Scientist: The target is a PemK/MazF family toxin from a type II toxin-antitoxin system of Campylobacter helveticus: MMVLSNEICKGDIYLIQFDPTIGDEIAKTRPAVILDNNYSNLELRIVVPITSWQDKFETWDWMLKLNANTLNGLAKDSAINCYQIKSISLERFVKKIGVVNPHTLKMINLIITSILLILFRS

The starting binder is a nanobody, numbered sequentially along its chain: QVQLQESGGGLVQAGGSLRLSCAASGRTASDYNMGWFRQAPGKEREFVAAINRILGRTKYVDSVKGRFTISRDNSKNTVYLEMNSLKPEDTAVYYCGAWDILTGGPYKTGEDIYWGQGTQVTVSS

Computed backbone of the complex, before any changes:
Amino acid sequence: MMVLSNEICKGDIYLIQFDPTIGDEIAKTRPAVILDNNYSNLELRIVVPITSWQDKFETWDWMLKLNANTLNGLAKDSAINCYQIKSISLERFVKKIGVVNPHTLKMINLIITSILLILFRS
Amino acid sequence: QVQLQESGGGLVQAGGSLRLSCAASGRTASDYNMGWFRQAPGKEREFVAAINRILGRTKYVDSVKGRFTISRDNSKNTVYLEMNSLKPEDTAVYYCGAWDILTGGPYKTGEDIYWGQGTQVTVSS
Repeated sequence: MMVLSNEICKGDIYLIQFDPTIGDEIAKTRPAVILDNNYSNLELRIVVPITSWQDKFETWDWMLKLNANTLNGLAKDSAINCYQIKSISLERFVKKIGVVNPHTLKMINLIITSILLILFRS
Repeated sequence: QVQLQESGGGLVQAGGSLRLSCAASGRTASDYNMGWFRQAPGKEREFVAAINRILGRTKYVDSVKGRFTISRDNSKNTVYLEMNSLKPEDTAVYYCGAWDILTGGPYKTGEDIYWGQGTQVTVSS
């Protein structure tokens, strides 16, 4: 595996090997969006995985639909699973397949913030 | 805490249309997932439609898909339910609800929801 950390940019989509996993953790080799700018001394990146779109995801608040296009390199319409945010080793990276636009990154950040921060509860 | 006031209910013939409004005060409506629920006499309150706070994504119960549309106007701090092709089965008190937690599926009543007072919709045959 020859992917270097300085080649990996926020907003890139990489194929990532998620196995081994336990329980409901996302598994298999899948695309994922890179969320961080790699400011640490660690060989880790923060990602959210992508899976194939399913109609039930319309009702899942953490699933962001991502239509396939030439820039993102996806073969079919997909969902970004923001609940499965992970910090992962560079050893799991396979290859870059595309990028998401800045609007998609903003939407991912809003969803993650909403998962982590409960606003207006008494 | 958010306060909700519904309006726009009334009597309408089958096949007709109504637009319900839910005005929010005390807090900004776009800071909440917002939705409509309805309760017919002798029945439990049931989910009708919702619009989430993050993406404005909409959810509908199957019986209203294609006939009802939920929308949000942030400038008026108001959520709407456009109801078309109304049927006698749609007769109920309609309640506006607001909540801030995320969900993976159709929302159920009785959770941490701030409720309005309700507005009656009656559809005559």

How does it sit?

Colleague: Every structure and outcome here is a model's prediction, untested by experiment. The binder's CDR1 rests on target Phe120. CDR2 lies against the helix carrying target Ile111 and hydrogen-bonds to the backbone around target Trp60. CDR3 reaches target Thr59, Asp61 and Arg121. This design is our baseline.

Scientist: The binder's Tyr32, in CDR1, rests against target Phe120. Does valine in place of Tyr32 improve binding, or is it a liability?

Colleague: It's a predicted liability, with no reliable pose. Valine is probably too short to replace the contact between aromatic rings.

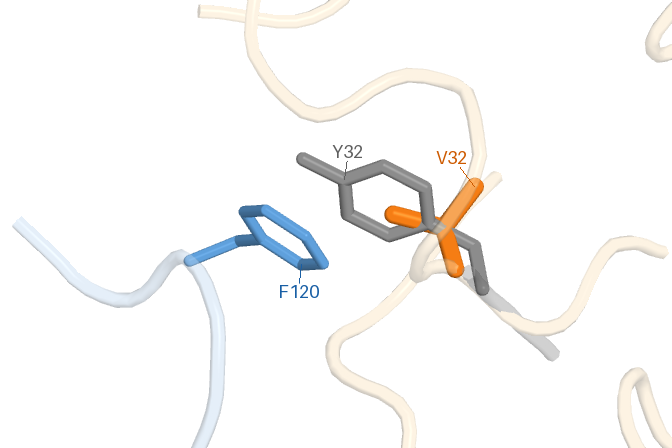
Valine in place of Tyr32 near target Phe120, with the old side chain gray, the new one orange and target residues blue. In every panel, a dashed line is a polar contact in that particular model; the description keeps to bonds found in a majority of the models.

Scientist: In CDR3, Ile101 touches target Arg121, and Thr103's backbone hydrogen-bonds to target Asp61. How does leucine in place of each affect the favourability of binding?

Colleague: It goes down in the prediction, and the pose becomes uncertain. Both original residues branch near the backbone, which may help shape the loop, but either mutation could be responsible.

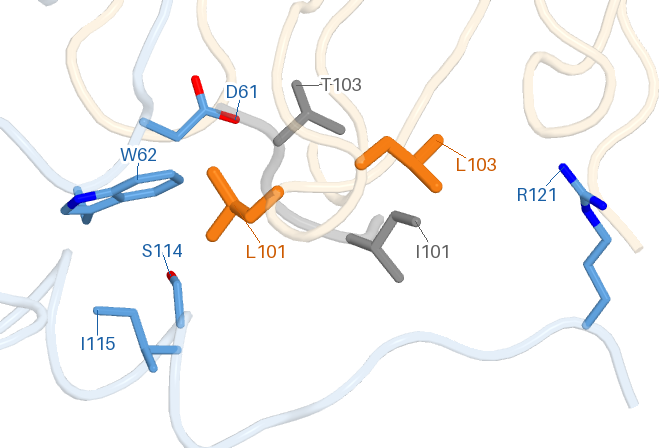
Leucines in place of Ile101 and Thr103, with target Asp61, Trp62 and Arg121.

Scientist: Arg57 in CDR2 touches target Glu58 and hydrogen-bonds to the backbone of target Phe57, Trp60 and Met63. Does glycine in place of Arg57 hurt binding?

Colleague: Yes, it's predicted to hurt, leaving no dependable placement. Glycine presumably gives up those contacts and offers nothing in exchange.

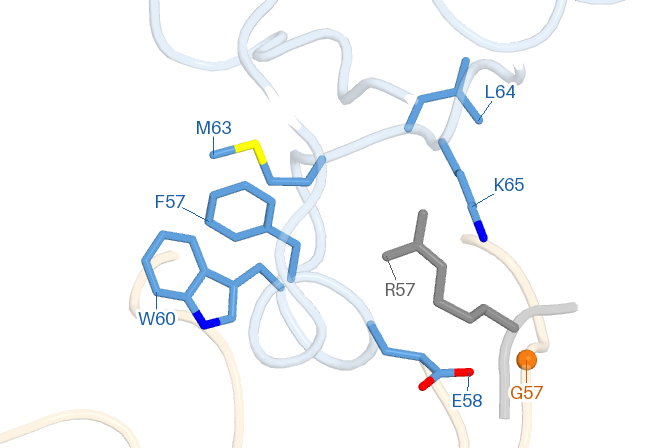
Glycine in place of Arg57, with target Phe57, Glu58, Trp60 and Met63.

Scientist: CDR1's Asp31 contacts target Phe120, while CDR3's Pro106 grazes target Thr59. Does binding rise with glycine in place of Asp31 and phenylalanine in place of Pro106?

Colleague: No, predicted binding stays about flat, though the pose is too uncertain to explain why. We keep the starting design.

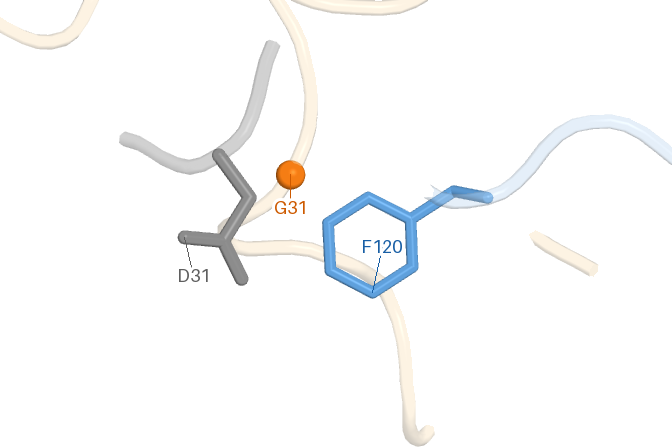
Glycine in place of Asp31, near target Phe120.

Scientist: Thr28 in CDR1 has no lasting contact, and Gly104 in CDR3 skims target Thr59, Trp60 and Trp62. Do asparagine in place of Thr28 and lysine in place of Gly104 help, or are they a liability?

Colleague: They greatly improve predicted binding, and become the baseline. Lys104 lies against both target tryptophans, and its backbone hydrogen-bonds to Trp60. Its long hydrocarbon stem plausibly suits those rings. Asn28 only brushes target Arg121 and Ser122, but neither mutation is isolated. The pose also shifts: binder Asp31 leaves target Phe120 for Ile118 and a salt bridge with Arg121.

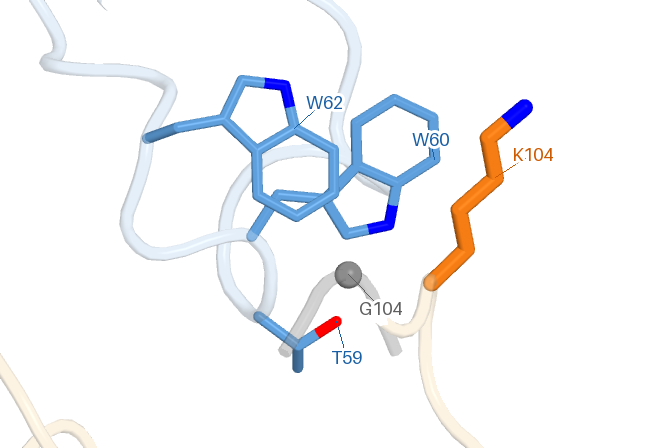
Lysine in place of Gly104, with target Thr59, Trp60 and Trp62.

Scientist: CDR1's Arg27 lightly touches target Arg121, and CDR3's Tyr107 sits on target Thr59. What happens to the favourability of binding with glutamine in place of Arg27 and arginine in place of Tyr107?

Colleague: The computed favourability drops sharply, and no clear pose emerges. Losing the tyrosine ring may matter more, since Arg27 makes so little contact, but the effects can't be separated.

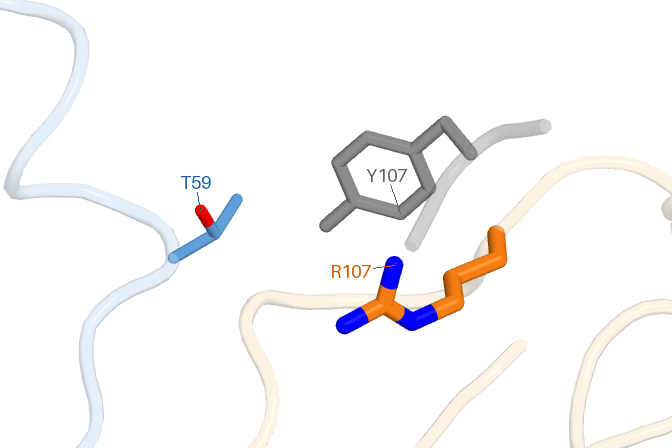
Arginine in place of Tyr107, beside target Thr59.

Scientist: Asn52 in CDR2 hydrogen-bonds to target Thr59's backbone and touches target Asp61. Does leucine in place of Asn52 hurt binding?

Colleague: No, it's predicted to help greatly, and it joins the baseline. Leu52 gives up the hydrogen bond but still packs against target Asp61. The binder resettles, bringing its Asn33 onto Asp61 and its framework Phe47 onto target Glu58 and Thr59, while its Leu55 leaves target Ile111. Perhaps a nonpolar side chain permits a closer overall fit that outweighs the lost bond.

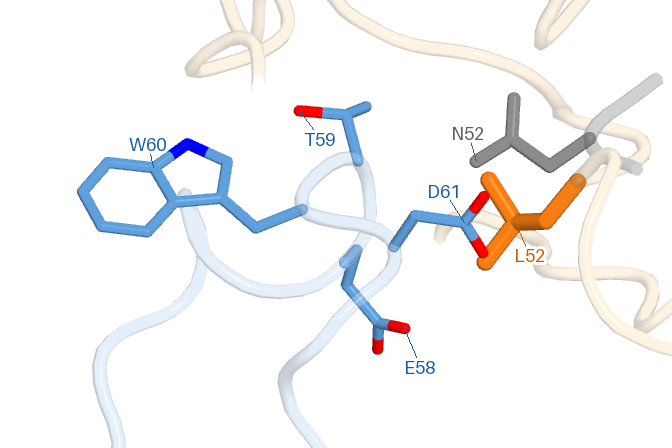
Leucine in place of Asn52, with target Glu58, Thr59, Trp60 and Asp61.

Scientist: In CDR3, Trp99 packs against target Thr59 and hydrogen-bonds to its backbone. Tyr107 now covers target Asp55, Lys56 and Glu58. Does binding rise with threonine in place of Trp99 and asparagine in place of Tyr107?

Colleague: No, predicted binding falls steeply, without a trustworthy pose. Small polar side chains probably can't cover the surface those rings did.

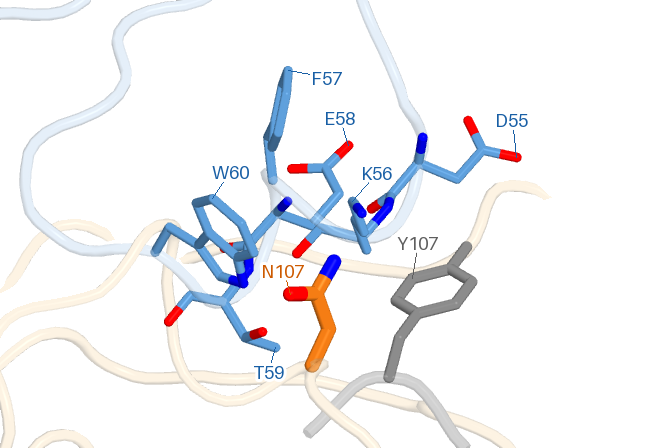
Asparagine in place of Tyr107, with target Asp55, Lys56, Glu58 and Thr59.

Scientist: The backbone of CDR3's Gly105 hydrogen-bonds to target Thr59 and Trp60, and Tyr107 still covers the patch around target Lys56. Are histidine in place of Gly105 and leucine in place of Tyr107 an improvement or a liability?

Colleague: A liability, by prediction. His105 only grazes target Lys56 and Trp60, and Leu107 holds no consistent contact, although binder Lys104 regains a backbone hydrogen bond to Trp60. Glycine may let the loop approach closely, and leucine seems a poor substitute for tyrosine against a charged patch.

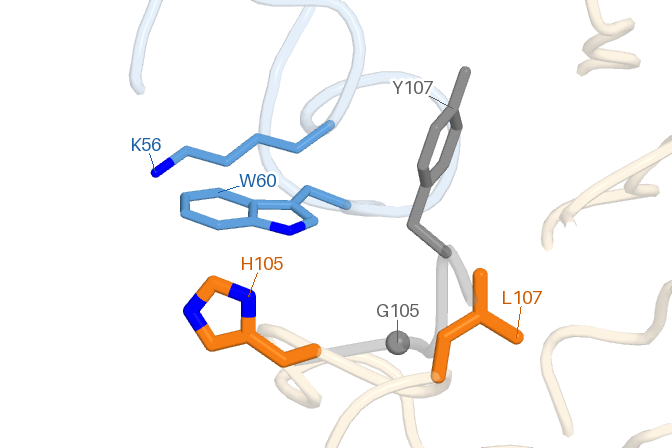
Histidine in place of Gly105 and leucine in place of Tyr107, with target Lys56 and Trp60.

Scientist: CDR3's Ile101 now contacts target Ile118, and Leu102 nestles among target Trp62, Tyr83, Ile115 and Leu119. How do phenylalanine in place of Ile101 and alanine in place of Leu102 affect the favourability of binding?

Colleague: It's predicted to go down. Phe101 lies on target Trp60, Asp61 and Trp62 instead, while Ala102 has no stable contact. Binder Ile54 also loses target Ile115, and binder Lys104 no longer packs on Trp60. Emptying leucine's hydrophobic pocket likely costs more than the new ring recovers.

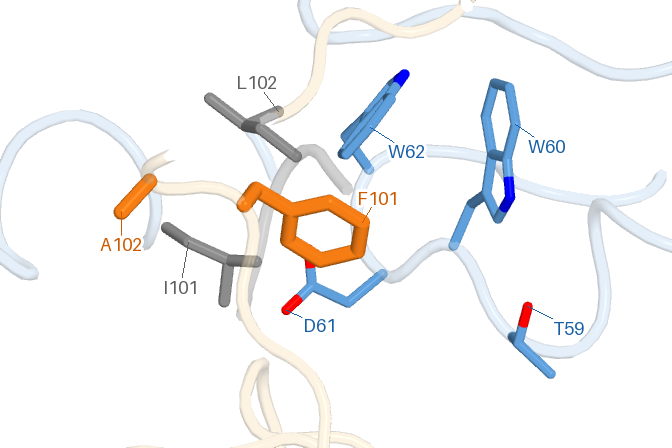
Phenylalanine in place of Ile101 and alanine in place of Leu102, with target Trp60, Asp61 and Trp62.

Scientist: Binder Arg57 now forms a salt bridge with target Asp61, hydrogen-bonds to the backbone there and at Met63, and touches Met107 and Ile111. CDR3's Lys108 has no regular partner. Do leucine in place of Arg57 and glutamate in place of Lys108 hurt binding?

Colleague: No, they help in the prediction, and both enter the baseline. Leu57 keeps the contact with target Met107, Glu108 meets target Lys56, and binder Tyr107 gains target Thr59, though binder Lys59 loses its salt bridge to target Glu58. Unlike glycine earlier, leucine offers a hydrophobic surface, and glutamate may complement the lysine's charge. Either mutation could account for the gain.

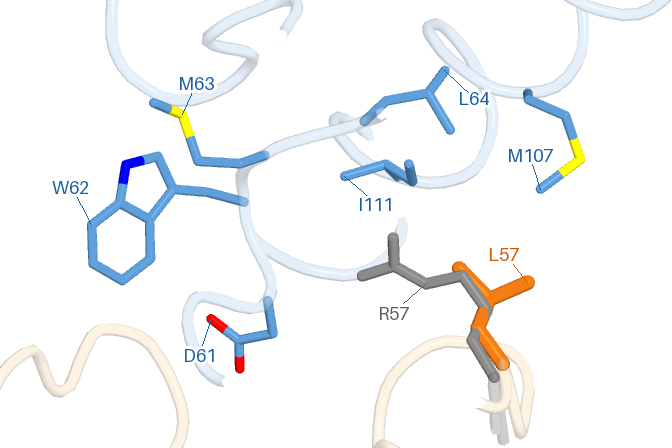
Leucine in place of Arg57, with target Asp61, Met63, Met107 and Ile111.

Scientist: CDR2's Leu55 touches target Leu110. Leu102 fills its pocket, and its backbone hydrogen-bonds to target Asp61. Does binding rise with tyrosine in place of Leu55 and valine in place of Leu102?

Colleague: No, it's expected to fall a long way, and the placement is unresolved. Valine may underfill the pocket, or tyrosine may crowd the target helix.

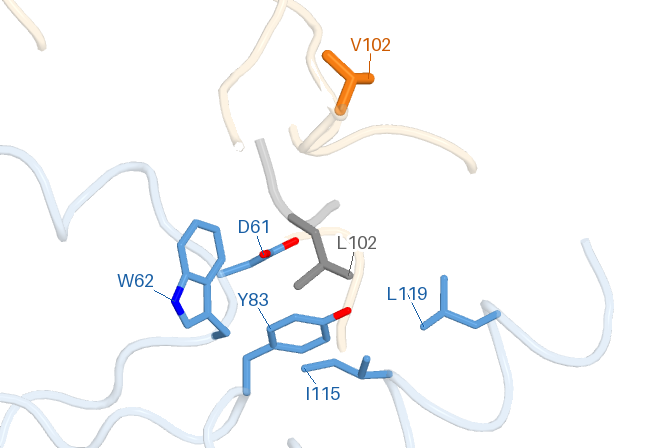
Valine in place of Leu102, with target Trp62, Tyr83, Ile115 and Leu119.

Scientist: Binder Ile101 rests on target Asp61 and Ile118, while Thr103 just brushes target Thr59, Trp60 and Trp62. Do arginine in place of Ile101 and leucine in place of Thr103 improve binding, or are they a liability?

Colleague: They're a large predicted liability, with no convincing pose. Arginine might put charge against the hydrophobic Ile118, and leucine might be too bulky for its place in the loop.

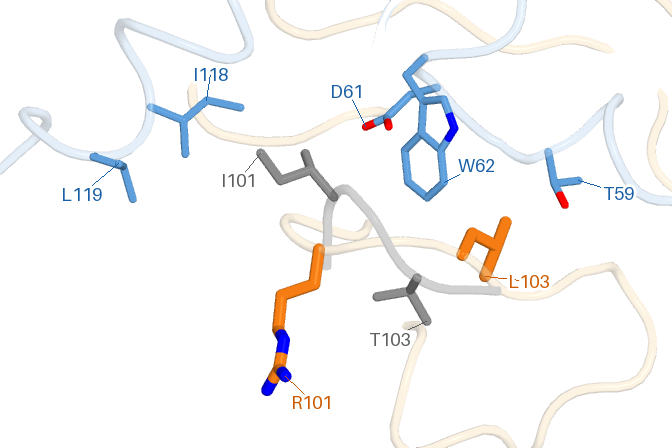
Arginine in place of Ile101 and leucine in place of Thr103, with target Asp61, Trp62 and Ile118.

Scientist: Binder Leu102 occupies the pocket by target Trp62, and Tyr107 lies across target Asp55, Lys56 and Thr59. What do isoleucine in place of Leu102 and tryptophan in place of Tyr107 do to the favourability of binding?

Colleague: They lower it greatly in the model, which can't settle on a pose. Both keep their general chemistry, so shape may matter at one or both sites.

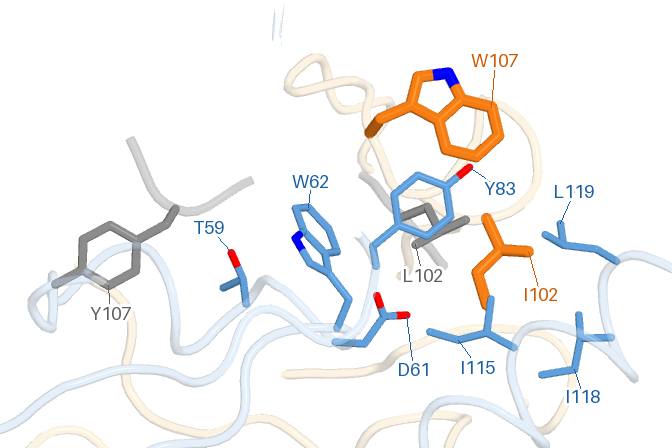
Isoleucine in place of Leu102 and tryptophan in place of Tyr107, with target Thr59, Trp62, Tyr83 and Ile115.

Scientist: Binder Thr103 only skims target Thr59, Trp60 and Trp62. Does isoleucine in place of Thr103, on its own, hurt binding?

Colleague: Yes, predicted binding suffers badly, and the pose is unreliable. Such light contacts don't explain that. Isoleucine keeps threonine's branching, so threonine's smaller size or hydroxyl may support the loop, which would also fit the leucine designs.

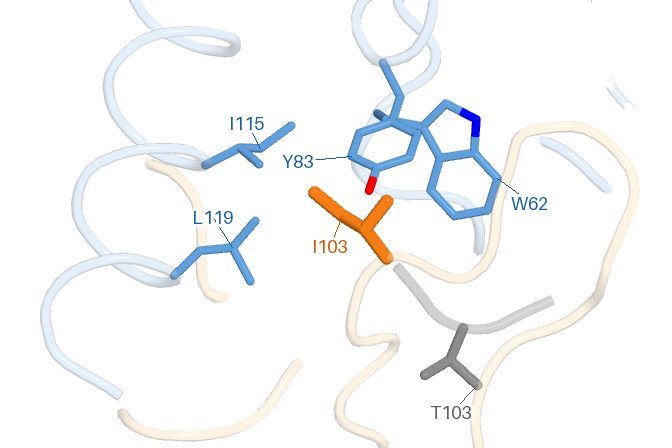
Isoleucine in place of Thr103, with target Trp62, Tyr83, Ile115 and Leu119.

Scientist: Which design comes out best overall?

Colleague: The one carrying Asn28, Leu52, Leu57, Lys104 and Glu108. Its predicted binding is far better than the start's, and its interface is modelled with confidence: QVQLQESGGGLVQAGGSLRLSCAASGRNASDYNMGWFRQAPGKEREFVAAILRILGLTKYVDSVKGRFTISRDNSKNTVYLEMNSLKPEDTAVYYCGAWDILTKGPYETGEDIYWGQGTQVTVSS

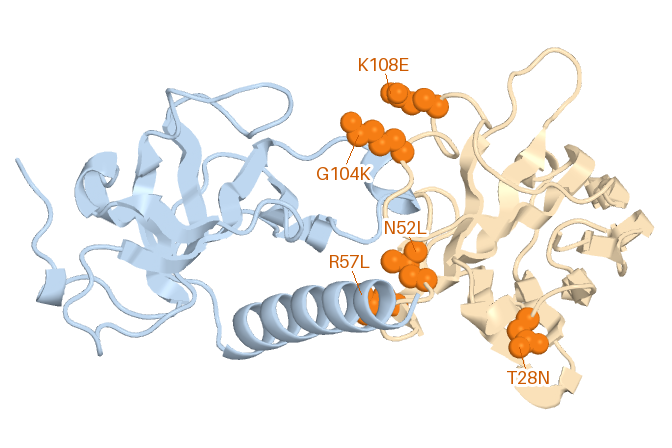
The final complex, with the target pale blue, the binder pale orange and side chains that differ from the start as orange spheres.

Scientist: So what does this target want from a binder?

Colleague: The predictions favour hydrophobic packing on both sides of target Asp61, supported by hydrogen bonds. In CDR3, they favour Leu102 in the pocket of target Trp62, Tyr83, Ile115 and Leu119, Ile101 against target Ile118, and long-chained Lys104 across the target tryptophans. The binder's aromatic Trp99, Tyr107 and Phe47 cover the target stretch from Asp55 to Thr59, with acidic Glu108 beside target Lys56. In CDR2, they favour leucine at position 52 against target Asp61, and aliphatic side chains at 54, 55 and 57 along the helix from target Met107 to Ile115.

They disfavour larger hydrophobic residues at binder position 103. They also argue against replacing binder Ile101, Leu102 or Tyr107, even with similar residues, or Trp99 and Gly105, though that evidence comes entirely from paired mutations.